Scientist: The target is a VOC domain-containing protein, with this sequence: MSLQYVIGIDHAVVMVGDLDAAAANWQRLGFTLSPRGTHSPALGSGNYTIMFGQDYIELLGILAPTEHNAPSRAFLAERGDGIERIAFTTTDAAKGADELRDLGLDAVGPIDFGRPVPLPGGGEGEARFSVFQWPLQEAPAGLRIFACQHHTRDTVWIPELQRHANGATGLVRVIVTAPRPESDARHLLRLIDGEQFSEPDGSVVVPSGSDRAEFAFVARDVLAQHYPGVALDGVPERGGAGLIIAVNDLAASEQAIGAAGVKIGDRLVVPPRAANGVLLVFVAR

The starting minibinder has this sequence: SGPERIFVNVDELFDFLAEHGFGPDTNMKTLDDPEFKEVLRMFLEKNGKSPENVGYLIQLLRFFLQ

Computed backbone of the complex, before any changes:
Amino acid sequence: MSLQYVIGIDHAVVMVGDLDAAAANWQRLGFTLSPRGTHSPALGSGNYTIMFGQDYIELLGILAPTEHNAPSRAFLAERGDGIERIAFTTTDAAKGADELRDLGLDAVGPIDFGRPVPLPGGGEGEARFSVFQWPLQEAPAGLRIFACQHHTRDTVWIPELQRHANGATGLVRVIVTAPRPESDARHLLRLIDGEQFSEPDGSVVVPSGSDRAEFAFVARDVLAQHYPGVALDGVPERGGAGLIIAVNDLAASEQAIGAAGVKIGDRLVVPPRAANGVLLVFVAR
Amino acid sequence: SGPERIFVNVDELFDFLAEHGFGPDTNMKTLDDPEFKEVLRMFLEKNGKSPENVGYLIQLLRFFLQ
């Protein structure tokens, strides 16, 4: 990776139609969720976070329809629940936006804001963010990307929220379906000044950064061959399709996830319908 | 602390806008309304910030309206 301020995957955003039902689904899979974030009624959204050591998953949902969440509601109408965008981490959003401009991209940012976050023991903390965005049309395989600088990590990476009954410890890969995986991977690597690697299984991999999760672009029919017998209803031809998640003890993960999971070789697989349109794959690391 | 940055509470901003007539139906066209910009100046004053930050708030709102 040659960009200094696009450091690697910070989090994946799963857009969901029914936020509290989604939270229950992910709790049944053995994840620990943050308290629910309830945004202003004028925004009409809310979230839960599922925290790992360096990255996380965000469940983002609509609590009431508003003009502000019309794009999210359009995503849900077209795709259903699923991975809508990926955030990169940055140490400096202003310099990151300038770095993109030096590549000739019309970046948006820095954008600074704060928001209250509910704490597990009660009360609220403050989370402060600075973000930058690639131009909106720059969405490899339809997957939106942006970058996020965390100023208040201790109100987000709360230690007790990082302990999961299913043993999950971090993101390994974001699976992206694309009819032409090489072409969409090239799109991403131009946006992050990255590299791509072809795997024998038909995946095209783009690392997001050092010691960070990577993107894996793959045709939907090829993905289906990787997971025989797993119903892939909800996985699009083009878009965010799944997450490969590291666990510390796969056998313990099998017990925590129970009948929702299917063992395929060294992988424990949860079909998308049990995880809000996300193919979840757990691997021992 | 480094150089001073303005980290507006985004939920307070949207609540304030709704209280002053710019609620859930606020959209991208609203951002150009002079009356809307005056409400943004009121918000900044209430929070002890310079009214010169209206442009910054417009950029923030564009981010959330997209």

Colleague: None of these binders has been made or tested, so every structure and outcome is a prediction.

Scientist: The first step is N9D. What does that swap do?

Colleague: The binder's Asn9 sits in a loop, grazing the target's Gly114 and Pro116. With aspartate there, the design ranks higher and becomes the parent, the design that further swaps build on. Asp9 also brushes the target's Arg115, so its negative charge may suit that positive neighbor. The binder's Tyr56 gains a hydrogen bond to the target's Asp112 as well.

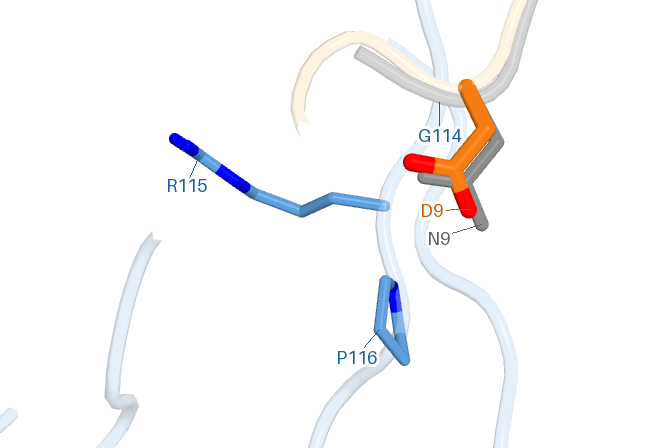
N9D beside Gly114, Arg115 and Pro116, with the old side chain gray, the new one orange and target residues blue. In every panel, a dashed line is a polar contact in that particular model; some don't hold up in repeat predictions, and the text doesn't count them.

Scientist: What about R5N together with V10Y?

Colleague: The binder's loop residue Arg5 forms a salt bridge with the target's Asp112, while Val10, in helix 1, rests against the target's Phe113 and Arg115. Predicted affinity is far lower, so the parent stays. Asn5 loses the bridge. Tyr10 keeps a backbone hydrogen bond to the target's Gly114 but lies against its Leu43 and His68 instead. Either the lost charge pair or the displaced packing could be responsible.

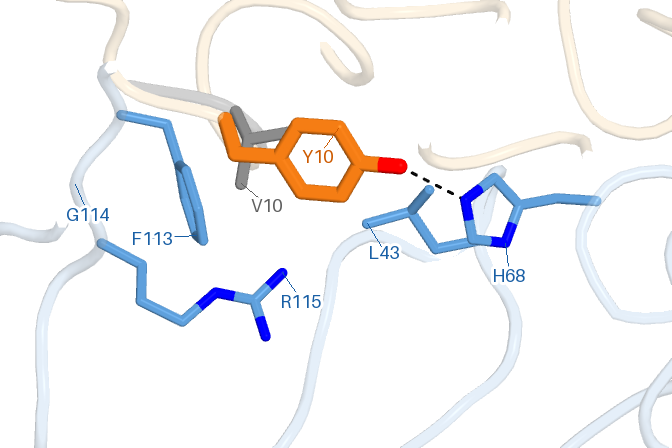
V10Y with the target's Leu43, His68, Phe113 and Arg115.

Scientist: How does F7M fare?

Colleague: Phe7, in a binder loop, contacts the target's Asp112, Phe113, Arg128 and His151. The variant ranks about level with the parent and is set aside. Met7 keeps all those partners except His151, suggesting that a flexible hydrophobic chain can stand in for the ring.

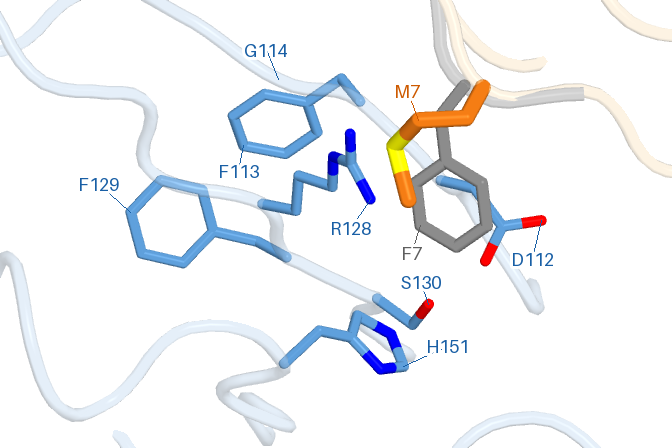
F7M among the target's Asp112, Phe113, Arg128 and His151.

Scientist: And L61V, in the binder's helix 4?

Colleague: Leu61 makes no consistent contact with the target. Predicted affinity is essentially unchanged, and the parent keeps leucine. Val61 only skims the target's His68, and although the binder's Tyr56 loses its hydrogen bonds to the target's Asp112, the design seems to tolerate that.

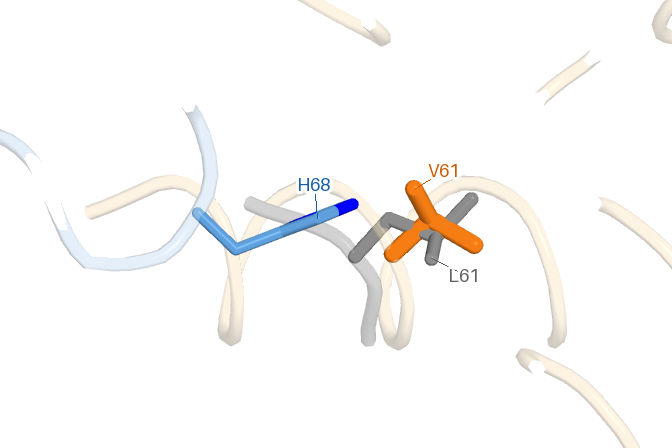
L61V near the target's His68.

Scientist: What happens with D11H and L65P?

Colleague: Asp11, in binder helix 1, touches the target's His39, hydrogen-bonds to its Ser40 backbone and forms a salt bridge with its Arg115. Leu65, in helix 4, leans on the target's His68. This variant is far less likely to bind, by the model, and is dropped. His11 trades that polar network for contact with the target's Pro116, and Pro65 leaves His68. Proline can also disrupt a helix, so both swaps are suspects.

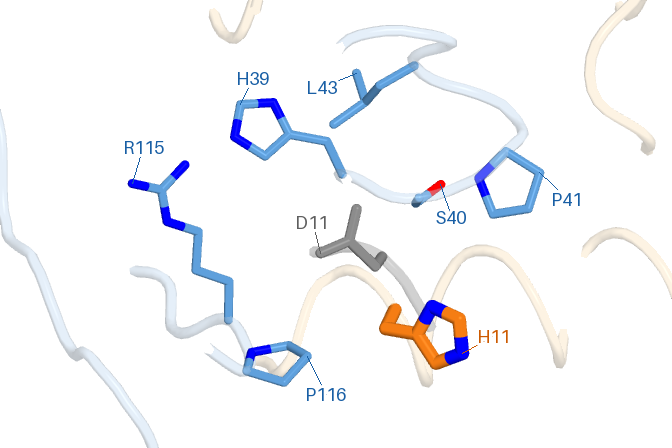
D11H with the target's His39, Ser40, Arg115 and Pro116.

Scientist: D15R reverses a charge in helix 1. What follows?

Colleague: The binder's Asp15 hydrogen-bonds to the target's Ser40. The swap is predicted to weaken binding greatly, so aspartate stays. Arg15 finds no lasting partner. A short carboxylate can accept a hydrogen bond from serine, whereas arginine's long side chain is a donor and probably cannot fill that role.

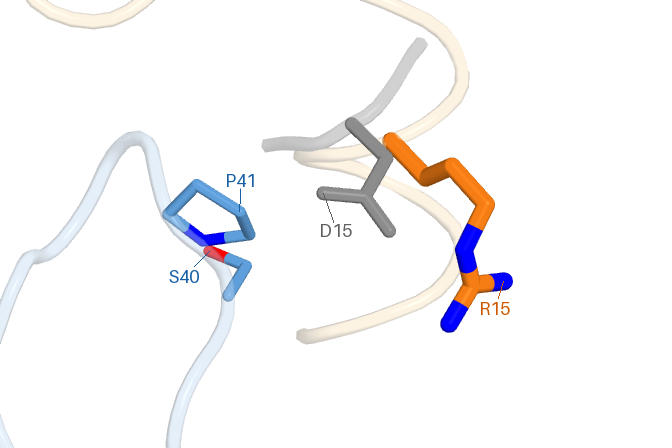
D15R beside the target's Ser40 and Pro41.

Scientist: The next step pairs F14Y with L65T. How does it compare?

Colleague: Phe14, in binder helix 1, nestles against the target's Ala42, Leu43 and His68, and the binder's Leu65 also meets His68. The pair is about equal to the parent by the score and is not kept. Tyr14 and Thr65 preserve those contacts, so this patch appears to accept added hydroxyl groups.

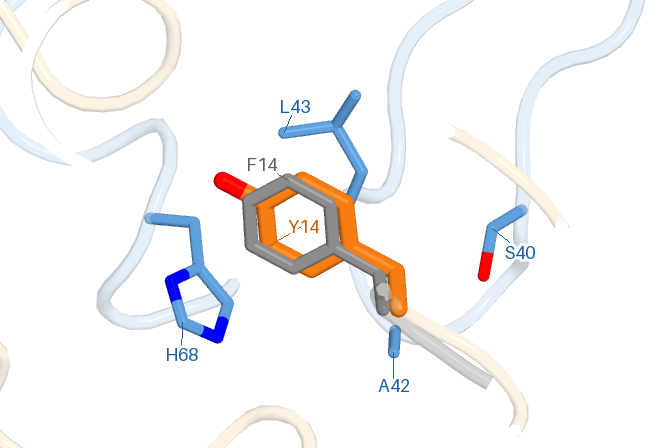
F14Y with the target's Ala42, Leu43 and His68.

Scientist: What does T26I do?

Colleague: The binder's loop residue Thr26 lies against the target's His68 and hydrogen-bonds to it through the backbone. The design ranks lower, leaving the parent in place. Ile26 merely brushes the target's Glu67, and the binder's Phe14 also loses His68, though its Phe64 gains that contact. The bulkier, nonpolar side chain may unsettle how this loop fits.

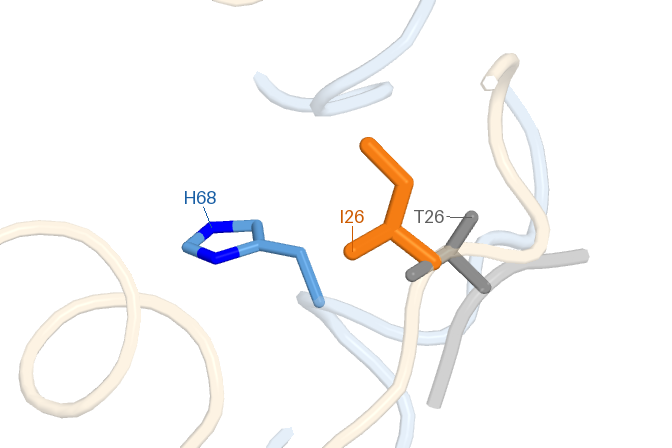
T26I next to the target's His68.

Scientist: Suppose F7M comes with Y56Q?

Colleague: Phe7 touches the target's Asp112, Phe113, Arg128 and His151. Tyr56, in binder helix 4, contacts the target's Ile111 and hydrogen-bonds to Asp112. Predicted affinity is higher, and both swaps enter the parent. Met7 again gives up His151, while Gln56 hardly reaches Asp112. Since F7M alone is neutral, the gain seems to come from Y56Q, at least alongside Met7. The contacts do not explain why.

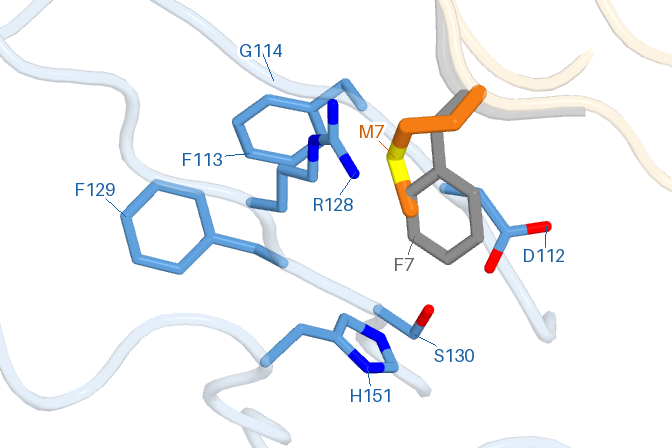
F7M with the target's Asp112, Phe113, Arg128 and His151.

Scientist: How about F63I and Q66T?

Colleague: Phe63, in binder helix 4, covers the target's Ile111, Phe113, Val131 and Gln133, and the terminal Gln66 touches the target's Leu136. The result is inferior by the score, so neither swap stays. On the target, Ile63 gains Val108 but loses Phe113 and Val131, while Thr66 exchanges Leu136 for a backbone hydrogen bond to Arg144. Isoleucine may cover these strands less well than a ring, though the swaps are not separated.

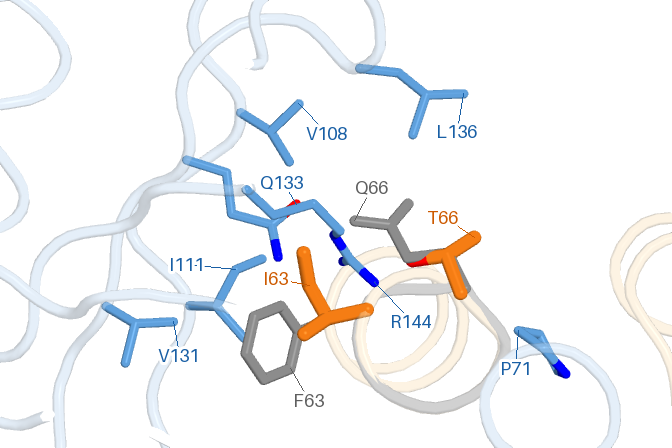
F63I and Q66T with the target's Val108, Ile111, Val131, Gln133, Leu136 and Arg144.

Scientist: And L60F with F64I, both in helix 4?

Colleague: The binder's Leu60 and Phe64 both press against the target's Phe113, with Leu60 also meeting its Ile111. Together the swaps are predicted to weaken binding, and the parent stands. Phe60 keeps leucine's partners, but Ile64 leaves Phe113 and only grazes the target's Leu43 and His68. Lost aromatic contact at 64 or crowding at 60 could account for it.

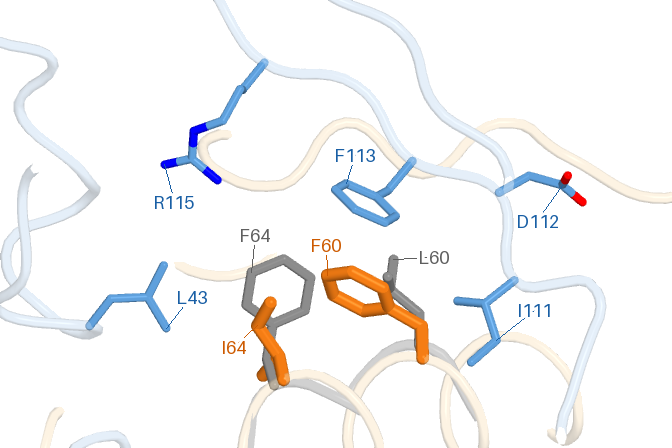
L60F and F64I with the target's Leu43, Ile111 and Phe113.

Scientist: What does F14Y do by itself?

Colleague: Phe14 still sits against the target's Ala42, Leu43 and His68. By the model, the variant is about as likely to bind as the parent, which stays. Tyr14 holds those contacts and adds a hydrogen bond to His68, perhaps only repaying the cost of taking its hydroxyl out of water.

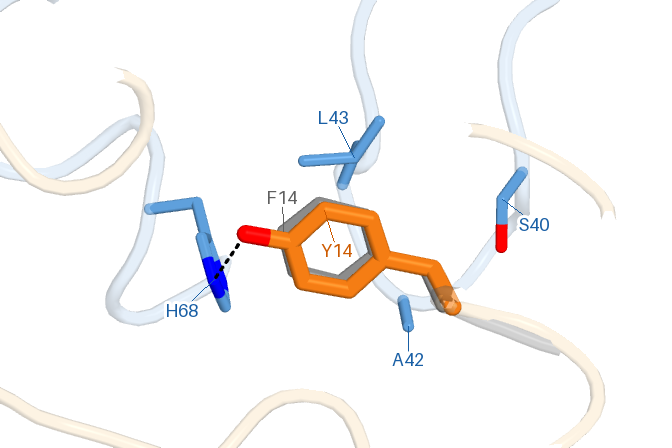
F14Y beside the target's Ser40, Ala42, Leu43 and His68.

Scientist: And F14Y combined with L61V?

Colleague: The binder's Phe14 has those same partners, and its Leu61 has no stable one on the target. The combination is superior by the score and becomes the parent. Tyr14 again hydrogen-bonds to the target's His68, Val61 lightly touches that residue, and the binder's Asn27 and Leu65 gain contact with the target's Glu67. Neither swap helps alone, although L61V is seen singly only on an earlier parent. The smaller valine may let the helices settle around the tyrosine.

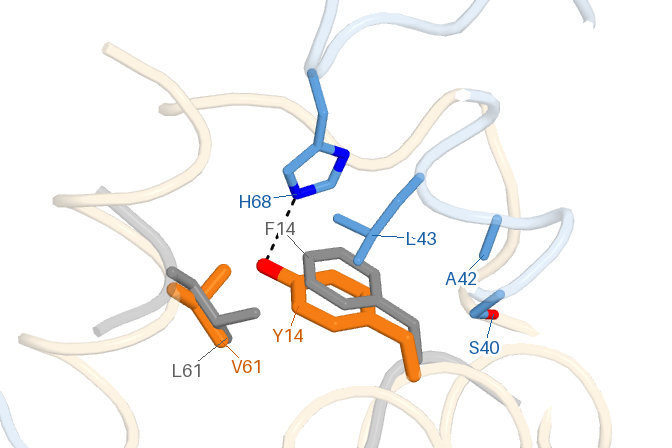
The F14Y and L61V variant near the target's Ala42, Leu43 and His68.

Scientist: Where does Y14H rank?

Colleague: Tyr14 contacts the target's Ala42 and Leu43 and hydrogen-bonds to its His68. Histidine ranks about the same, so tyrosine remains. His14 loses Ala42 but retains Leu43 and the hydrogen bond, suggesting that a smaller polar ring can do much the same job.

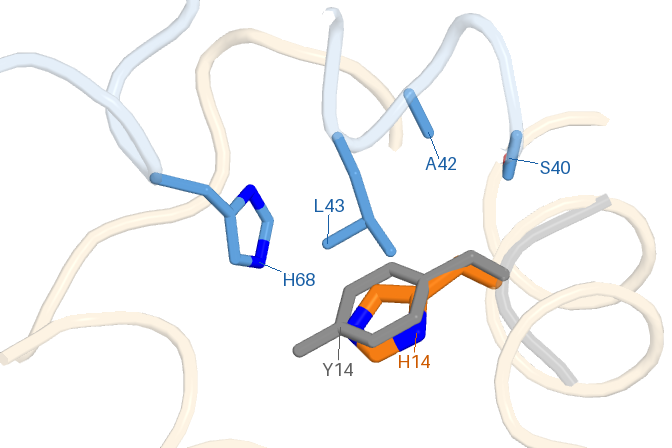
Y14H with the target's Ala42, Leu43 and His68.

Scientist: What comes of R5V plus F63S?

Colleague: The binder's Arg5 touches the target's Pro110 and pairs with its Asp112, while Phe63 now spans the target's Ile111, Val131 and Gln133. The design ranks far lower and is discarded. Val5 touches Asp112 without a salt bridge, and Ser63 keeps only Ile111. Both lost charge pairing and reduced hydrophobic cover plausibly contribute, in unknown shares.

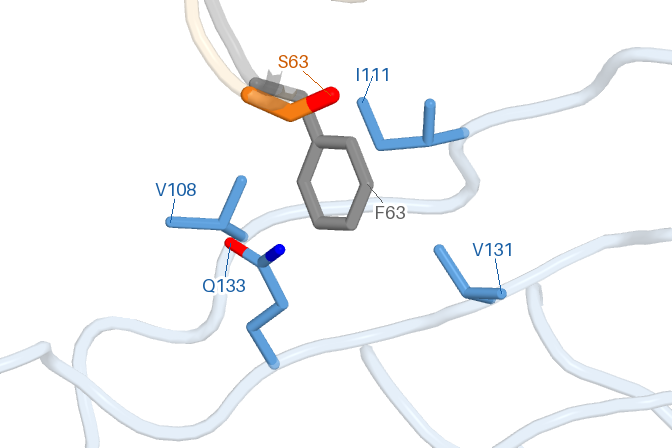
F63S with the target's Val108, Ile111, Val131 and Gln133.

Scientist: And F63Y?

Colleague: Phe63 lies across the target's Ile111, Val131 and Gln133. There is little change in predicted affinity, and the parent is retained. Tyr63 meets the same residues, so the ring probably does the work, with the hydroxyl adding little.

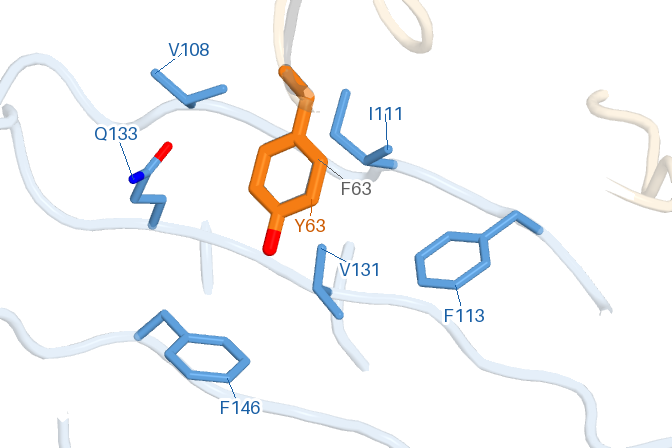
F63Y among the target's Ile111, Phe113, Val131 and Gln133.

Scientist: Which design comes out best overall?

Colleague: The one carrying F7M, N9D, F14Y, Y56Q and L61V. It ranks far higher than the start, and its interface is predicted with confidence. Its sequence is: SGPERIMVDVDELYDFLAEHGFGPDTNMKTLDDPEFKEVLRMFLEKNGKSPENVGQLIQLVRFFLQ

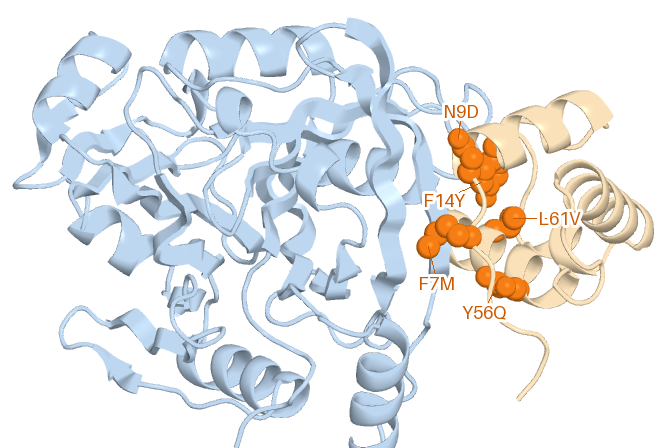
The whole final complex, with the target pale blue, the binder pale orange and side chains that differ from the start as orange spheres.

Scientist: So what does this target want from a binder?

Colleague: The predictions favor matched polar partners: binder Arg5 with target Asp112, binder Asp11 and nearby Asp9 with target Arg115, and binder Asp15 with target Ser40. The backbones of the binder's Val8 and Val10 hydrogen-bond to the target's strand at Gly114.

They also favor hydrophobic cover, with the binder's Met7, Val10, Leu60 and Phe64 around the target's Phe113, and phenylalanine or tyrosine at 63 over the target's Ile111 and Val131. Near the target's His68, they favor the binder's Thr26 and a ring at 14, with tyrosine helping when paired with Val61. Glutamine is preferred to tyrosine at 56, at least with Met7.

The clearest swaps to avoid are D15R and T26I. Designs that remove the salt bridges at 5 or 11, enlarge 10 or 60, lose the rings at 63 or 64, or put proline at 65 also rank lower, but those warnings rest on paired swaps.